# Nanobody substitutions against an AraC/XylS-type helix-turn-helix domain

The surface this nanobody covers is made of short helical stretches and their adjoining loops, with both hydrophobic and charged side chains exposed. It belongs to an HTH araC/xylS-type domain-containing protein from Methylocystis bryophila. All structures and binding effects described here are computed, and none comes from an experiment.

Target sequence: MARTTSSALPIRPTAVFVRGAYALIEANYQKELSITDISAALEIGPYHLMREFRRHIGIPMQALQSQFRVEFGKKLLRQGLPVAEVSLEAGFADQGHFTKRFREIVGAPAAAYQRNSQGVGA

Starting nanobody sequence: EVQLVESGGGLVQAGGSLRLSCAASGSNSEVLASRWYRQAPGKQRELVASINLIDIPRYVDSVKGRFTISRDNAENTLYLQMNSLKPEDTAVYYCWDLRLGRRFSSYWGQGTQVTVSS

The predicted pose of the binder on its target:
Amino acid sequence: MARTTSSALPIRPTAVFVRGAYALIEANYQKELSITDISAALEIGPYHLMREFRRHIGIPMQALQSQFRVEFGKKLLRQGLPVAEVSLEAGFADQGHFTKRFREIVGAPAAAYQRNSQGVGA
Amino acid sequence: EVQLVESGGGLVQAGGSLRLSCAASGSNSEVLASRWYRQAPGKQRELVASINLIDIPRYVDSVKGRFTISRDNAENTLYLQMNSLKPEDTAVYYCWDLRLGRRFSSYWGQGTQVTVSS
Repeated sequence: MARTTSSALPIRPTAVFVRGAYALIEANYQKELSITDISAALEIGPYHLMREFRRHIGIPMQALQSQFRVEFGKKLLRQGLPVAEVSLEAGFADQGHFTKRFREIVGAPAAAYQRNSQGVGA
Repeated sequence: EVQLVESGGGLVQAGGSLRLSCAASGSNSEVLASRWYRQAPGKQRELVASINLIDIPRYVDSVKGRFTISRDNAENTLYLQMNSLKPEDTAVYYCWDLRLGRRFSSYWGQGTQVTVSS
């Protein structure tokens, strides 16, 4: 495999670690992810990571994780799982946190979303 | 439970080379970051080299250009290639991994002795 060396366009270091953080969150959103541990794995300061992540991605890392968890939750709700089980499977600490984030992101209560998806699927 | 075992240490004359290996067993979790540390007698353990989450290596100034850290994910093994060895490199060398199972966890090897004679 030939590598383009000195003629390659420079890669901005900031963009590289932001992509790394994004990929880690995307692959592991159900798990407990600490910004401190992510910054340690990248060997950069946590404030620098948070600032550059929001600048490049447009939302904070915790908001991205919540979006992934809620999208997974929508899938489980369509399968008919109870809201309490969905919240835990999606990685939320409790149903209250899941319900709040679901409504903020989806615009409807989780139970209403589930009822609507079951009716349409019949 | 992850277990790390270092090998490849030994006695070498100044100017020589050694390749340290750190084999991991007991888990299929991906390594997120890896490091080599060393501790000379009577001194504090110090970082020598690291590979971070995005595979960028870093080195302390005293080993830059002489040491190379690398990782073989297929063999679950971390390496340290040590060239142009000096008596000052004499130490016990330890590997360290950061992994993500249910949560972030770190693991230490037991160490391997490197002795560089003049």

Numbering runs sequentially along each chain, without an antibody numbering scheme. On the target, V16, F17, G20, L24, N28, D37, I38, A40, A41 and L42 lie in helices, while K31 through S34 and E43 lie in loops. Each mutant is compared with the template, the best design up to that point.

## 1. L98F

The binder's L98, in CDR3, rests against target A41. Replacing it with phenylalanine is predicted to be tolerated, with no real gain or loss. The ring keeps A41 and reaches target D37, while binder L53 loses touch with target L24. These changes may offset each other, and the template stays as it is.

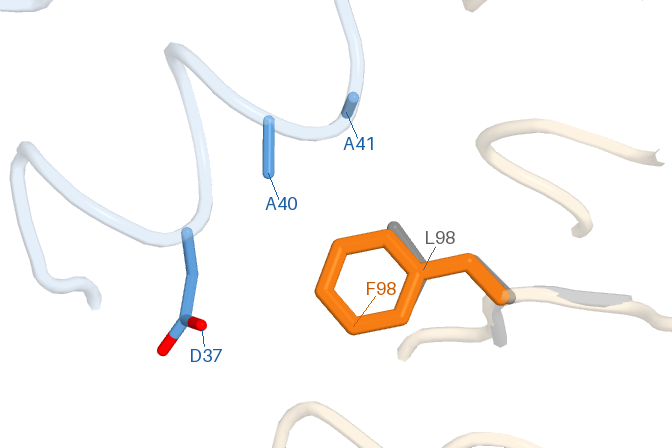
L98F beside target D37, A40 and A41, with the old side chain in gray, the new one in orange and target residues in blue. Throughout, dashed lines are the polar contacts of just the one model drawn; some don't hold up in repeat predictions, and the text doesn't count them.

## 2. L100Q

Also in CDR3, binder L100 lies against target N28, K31 and L33. Glutamine here is predicted to be severely damaging, and the mutant is dropped. No reliable binding arrangement emerges. A polar amide is probably a poor replacement for leucine against target L33 and the hydrocarbon stem of K31.

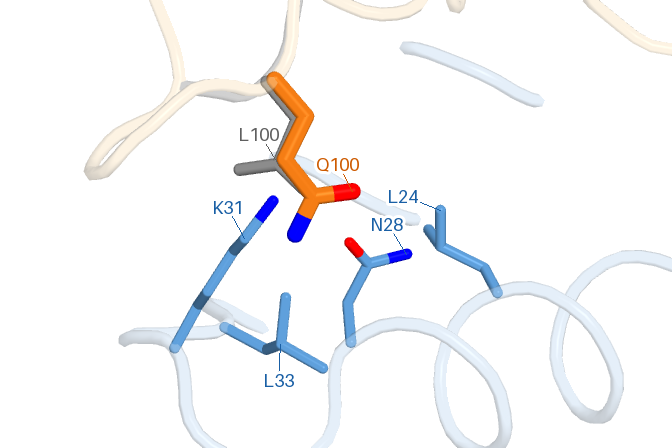
L100Q overlaid on the template's pose, with target L24, N28, K31 and L33.

## 3. L100Y

Tyrosine now replaces the same leucine, the binder's contact with target N28, K31 and L33. The prediction is again severe damage, so leucine stays. The complex cannot be modelled with confidence, but the two mutants together suggest that this spot needs a nonpolar side chain of modest size.

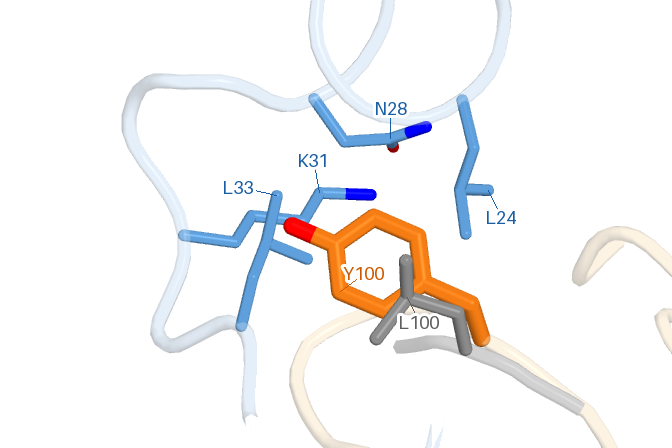
L100Y superimposed on the template's pose, near target L24, N28, K31 and L33.

## 4. R58Y

Binder R58, in CDR2, lies along target E43, forming a salt bridge with its side chain and a hydrogen bond with its backbone. Tyrosine is predicted to be highly damaging and is not kept. The mutant's placement is uncertain. A rigid, neutral ring presumably cannot replace a flexible, positive side chain beside this glutamate.

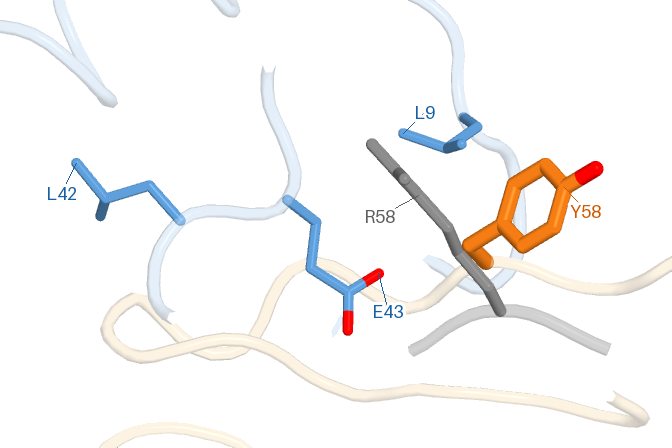
R58Y with target L9, L42 and E43.

## 5. A33L

In CDR1, binder A33 only grazes target A41. The substitution to leucine is predicted to be advantageous, and this mutant becomes the template. The longer side chain reaches target E43, probably filling space that alanine leaves empty. Even a charged residue such as glutamate offers methylene groups to pack against.

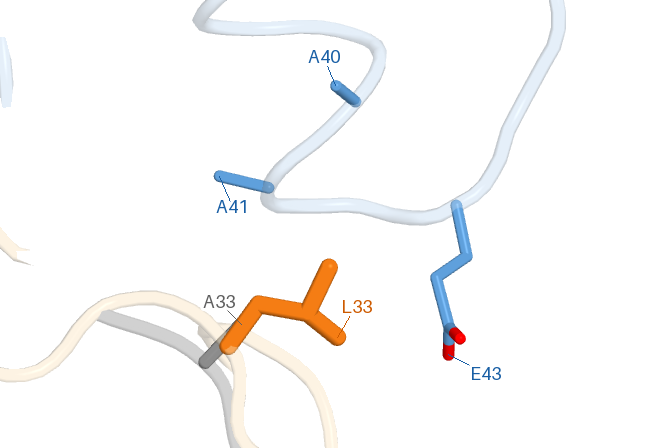
A33L with target A40, A41 and E43.

## 6. S50N

The hydroxyl of binder S50, in CDR2, hydrogen-bonds to target E43. Asparagine is predicted to be severely damaging, and serine remains. No dependable model of the complex results. An amide can also donate hydrogen bonds, so the likely difficulty is its greater size and different geometry.

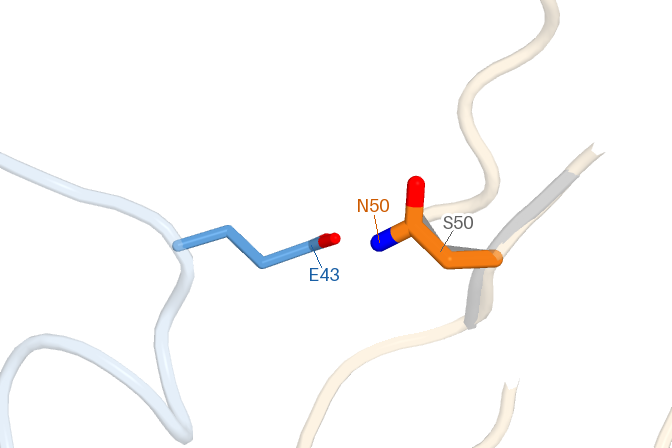
S50N overlaid on the template's pose, beside target E43.

## 7. S50H

Histidine is next to replace binder S50, the hydrogen-bond partner of target E43. It too is predicted to do severe damage, leaving the template unchanged. The binder finds no convincing position, perhaps because an imidazole ring crowds a site suited to a small hydroxyl.

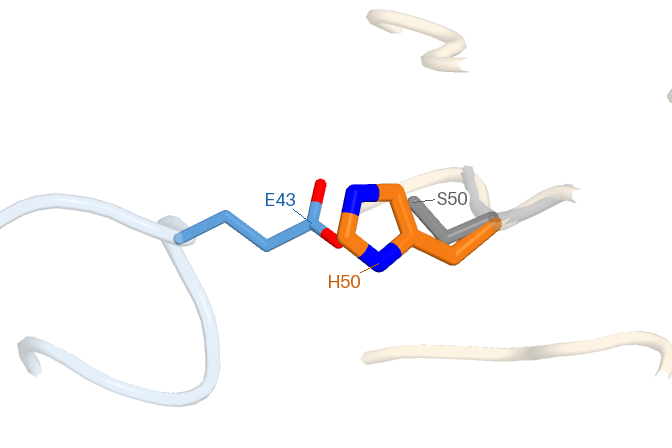
S50H placed on the template's pose, with target E43.

## 8. L32V

Binder L32, in CDR1, packs against target A41. Shortening it to valine is predicted to be advantageous, and the substitution is carried forward. Valine keeps the A41 contact, and the gains appear elsewhere. Binder N52 hydrogen-bonds to target E43, binder L100 reaches target L24, and binder R102 forms a backbone-to-backbone hydrogen bond with target E32. A smaller side chain may let the neighboring loops settle closer.

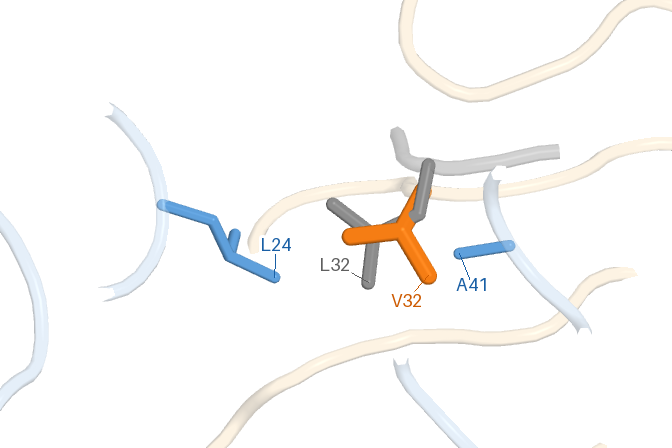
L32V with target L24 and A41.

## 9. L98R

In the current template, binder L98 only brushes target D37 and A41. Arginine is predicted to be tolerated but brings no advantage, so leucine stays. It forms a salt bridge with target D37, and binder E30 gains a hydrogen bond to target N28. However, binder N52 loses its bond to target E43, and binder R102 and R103 lose their contacts with target E32. The gains and losses appear to cancel.

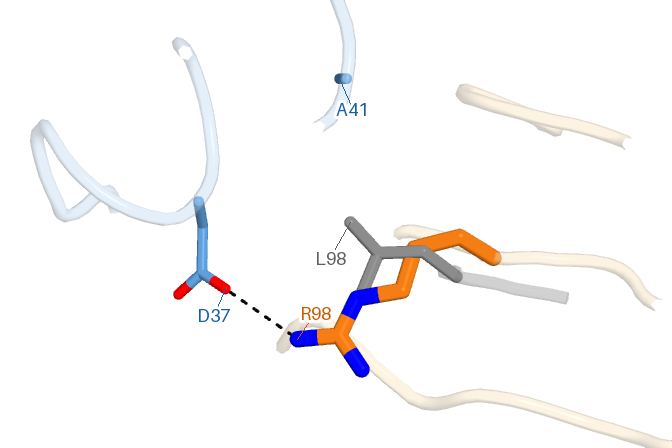
L98R with target D37 and A41.

## 10. E30L and R58K

This mutant carries two substitutions. Binder E30, in CDR1, makes slight contact with target L24 and N28, while binder R58 at this stage simply packs against target E43. Together, leucine and lysine are predicted to be advantageous, and both enter the template.

Each new residue touches much the same surface as its predecessor, and binder L100 loses target L24, so the contacts do not explain the gain. The pair removes a negative charge and keeps a positive one near target E43, but neither substitution can be credited alone.

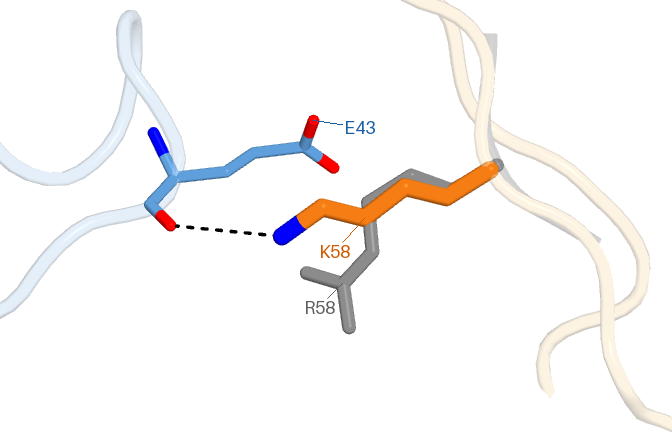
R58K beside target E43.

## 11. V32A

Binder V32 sits against target A41. Trimming it to alanine is predicted to be tolerated, with essentially no change, and the template keeps valine. The A41 contact becomes marginal, and binder N52 loses its hydrogen bond to target E43. Avoiding leucine's bulk may matter more here than packing tightly.

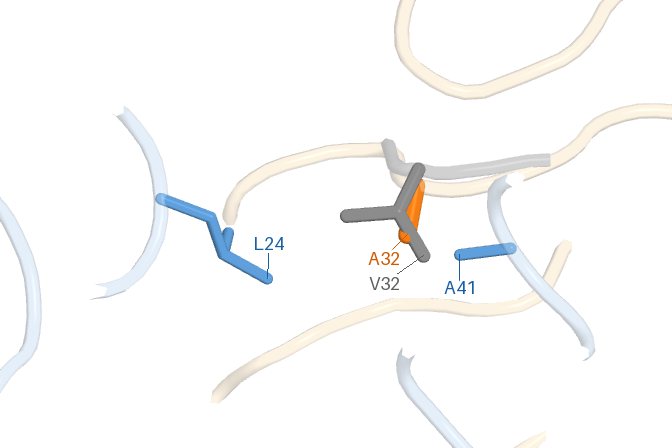
V32A with target L24 and A41.

## 12. S50D

Aspartate replaces binder S50, which still hydrogen-bonds to target E43. Severe damage is predicted, and the mutant is set aside. No trustworthy complex is obtained. Besides being larger than serine, aspartate would place a negative charge beside the glutamate and offer no hydrogen-bond donor.

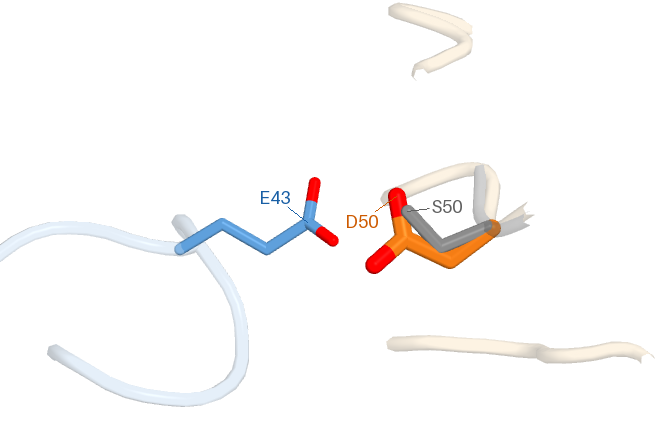
S50D overlaid on the template's pose, next to target E43.

## 13. F104I

Binder F104, in CDR3, covers target L33, D37 and I38. Isoleucine is predicted to be tolerated, leaving the design about level, and is not adopted. It retains only D37, and binder N52 loses its hydrogen bond to target E43. The contacts do not show why this costs so little, but an aromatic ring seems dispensable.

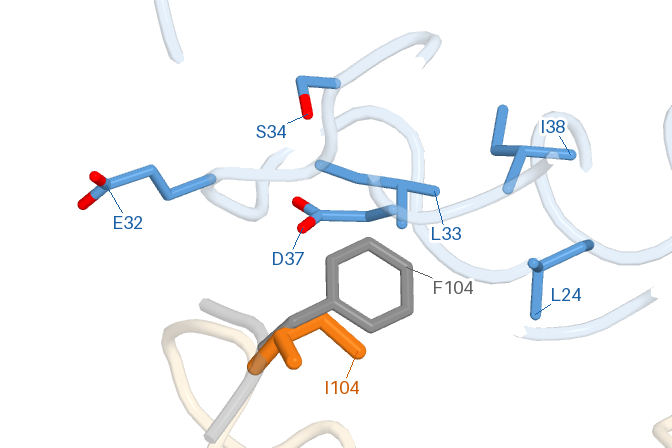
F104I with target L24, E32, L33, S34, D37 and I38.

## 14. S50Y

Here tyrosine takes the place of binder S50 and its hydrogen bond to target E43. The substitution is predicted to be severely damaging, so serine is retained. The binding arrangement is unresolved. Tyrosine has a hydroxyl but holds it much farther from the backbone, consistent with a size limit at this position.

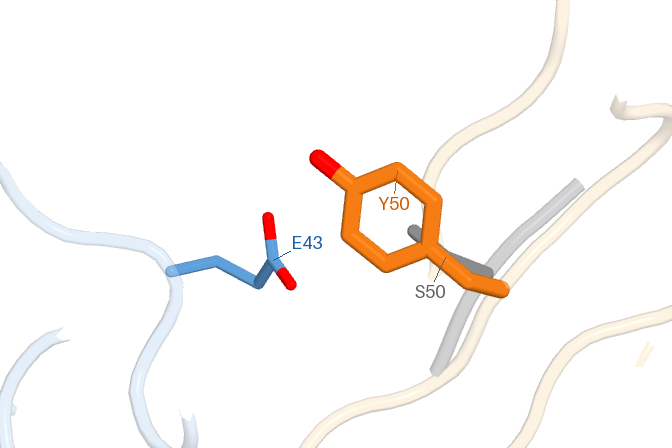
S50Y with target E43.

## 15. L53V

Binder L53, in CDR2, packs against target L24, A41 and L42, and its backbone hydrogen-bonds to that of A41. Valine is predicted to be damaging and is not carried forward. It keeps the A41 and L42 interactions but no longer reaches L24. Binder R102 gains a salt bridge with target E32, while binder N52 loses its bond to target E43 and binder F104 loses target I38. Leucine's extra length probably helps seat the binder on this hydrophobic patch.

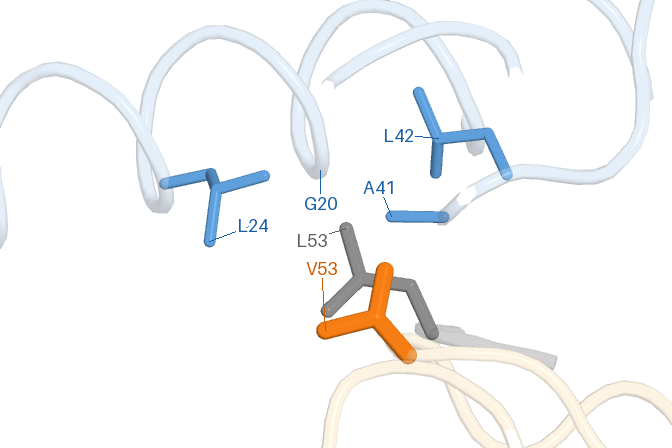
L53V with target G20, L24, A41 and L42.

## 16. F104Y

This substitution adds a hydroxyl to binder F104, whose ring lies on target L33, D37 and I38. Small as it is, the change is predicted to be highly damaging, and phenylalanine stays. The mutant cannot be placed reliably. Since isoleucine is accepted, the likely problem is extra length or a polar group forced against hydrophobic residues.

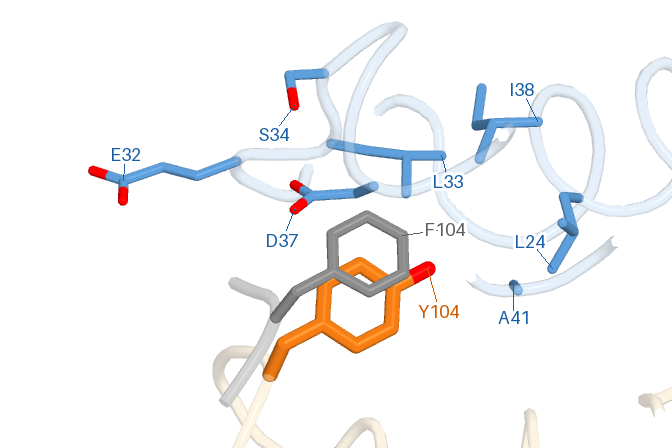
F104Y with target L24, E32, L33, S34, D37, I38 and A41.

## 17. N52I

Binder N52, in CDR2, packs against target L42 and E43 and hydrogen-bonds to E43 and the L42 backbone. Isoleucine is predicted to be severely damaging and is rejected. No credible complex emerges. Its side chain can form neither bond, and losing the one to L42 may matter most, since several tolerated mutants lack the one to E43.

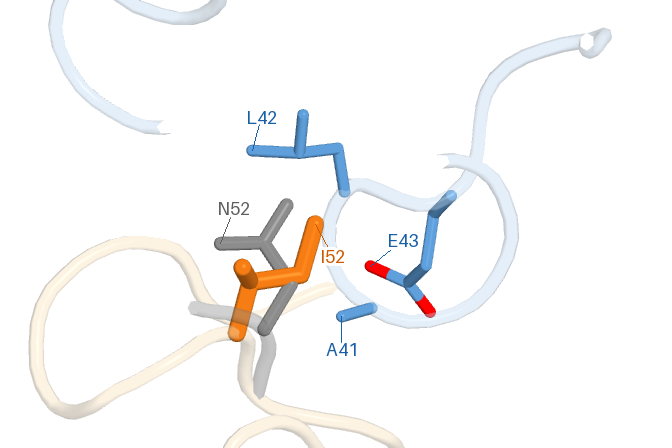
N52I overlaid on the template's pose, with target A41, L42 and E43.

## What this target wants from a binder

The best design carries E30L, L32V, A33L and R58K. It is predicted to be far better than the starting nanobody, and its interface is modelled with confidence.

Final sequence: EVQLVESGGGLVQAGGSLRLSCAASGSNSLVVLSRWYRQAPGKQRELVASINLIDIPKYVDSVKGRFTISRDNAENTLYLQMNSLKPEDTAVYYCWDLRLGRRFSSYWGQGTQVTVSS

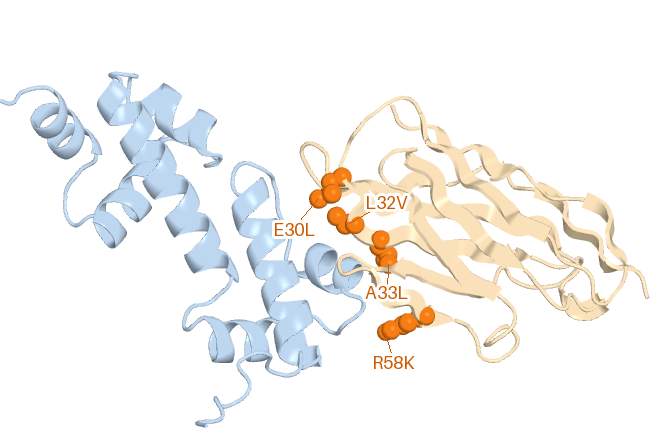
The final complex, with the target in pale blue, the binder in pale orange and side chains that differ from the start as orange spheres.

Around target A41, L42 and E43, the predictions favor precise polar contacts from CDR2: a small hydroxyl at binder position 50, asparagine at 52, and a flexible positive residue at 58. They also favor leucine at binder position 53, long enough to reach target L24. Binder I54 covers target V16, F17 and L42, although its alternatives are untested.

In CDR1, the predictions favor leucine over alanine at binder position 33 and something smaller than leucine at 32. Leucine at 30 is supported only in combination with lysine at 58. In CDR3, they favor nonpolar packing on the stretch from target N28 to I38, with leucine at binder position 100 and phenylalanine or isoleucine at 104. Binder position 98 is permissive, and even a salt bridge from it brings no net predicted gain.

The predictions argue against enlarging binder S50, removing the amide of N52, shortening L53, placing glutamine at 100, or putting tyrosine at 58, 100 or 104.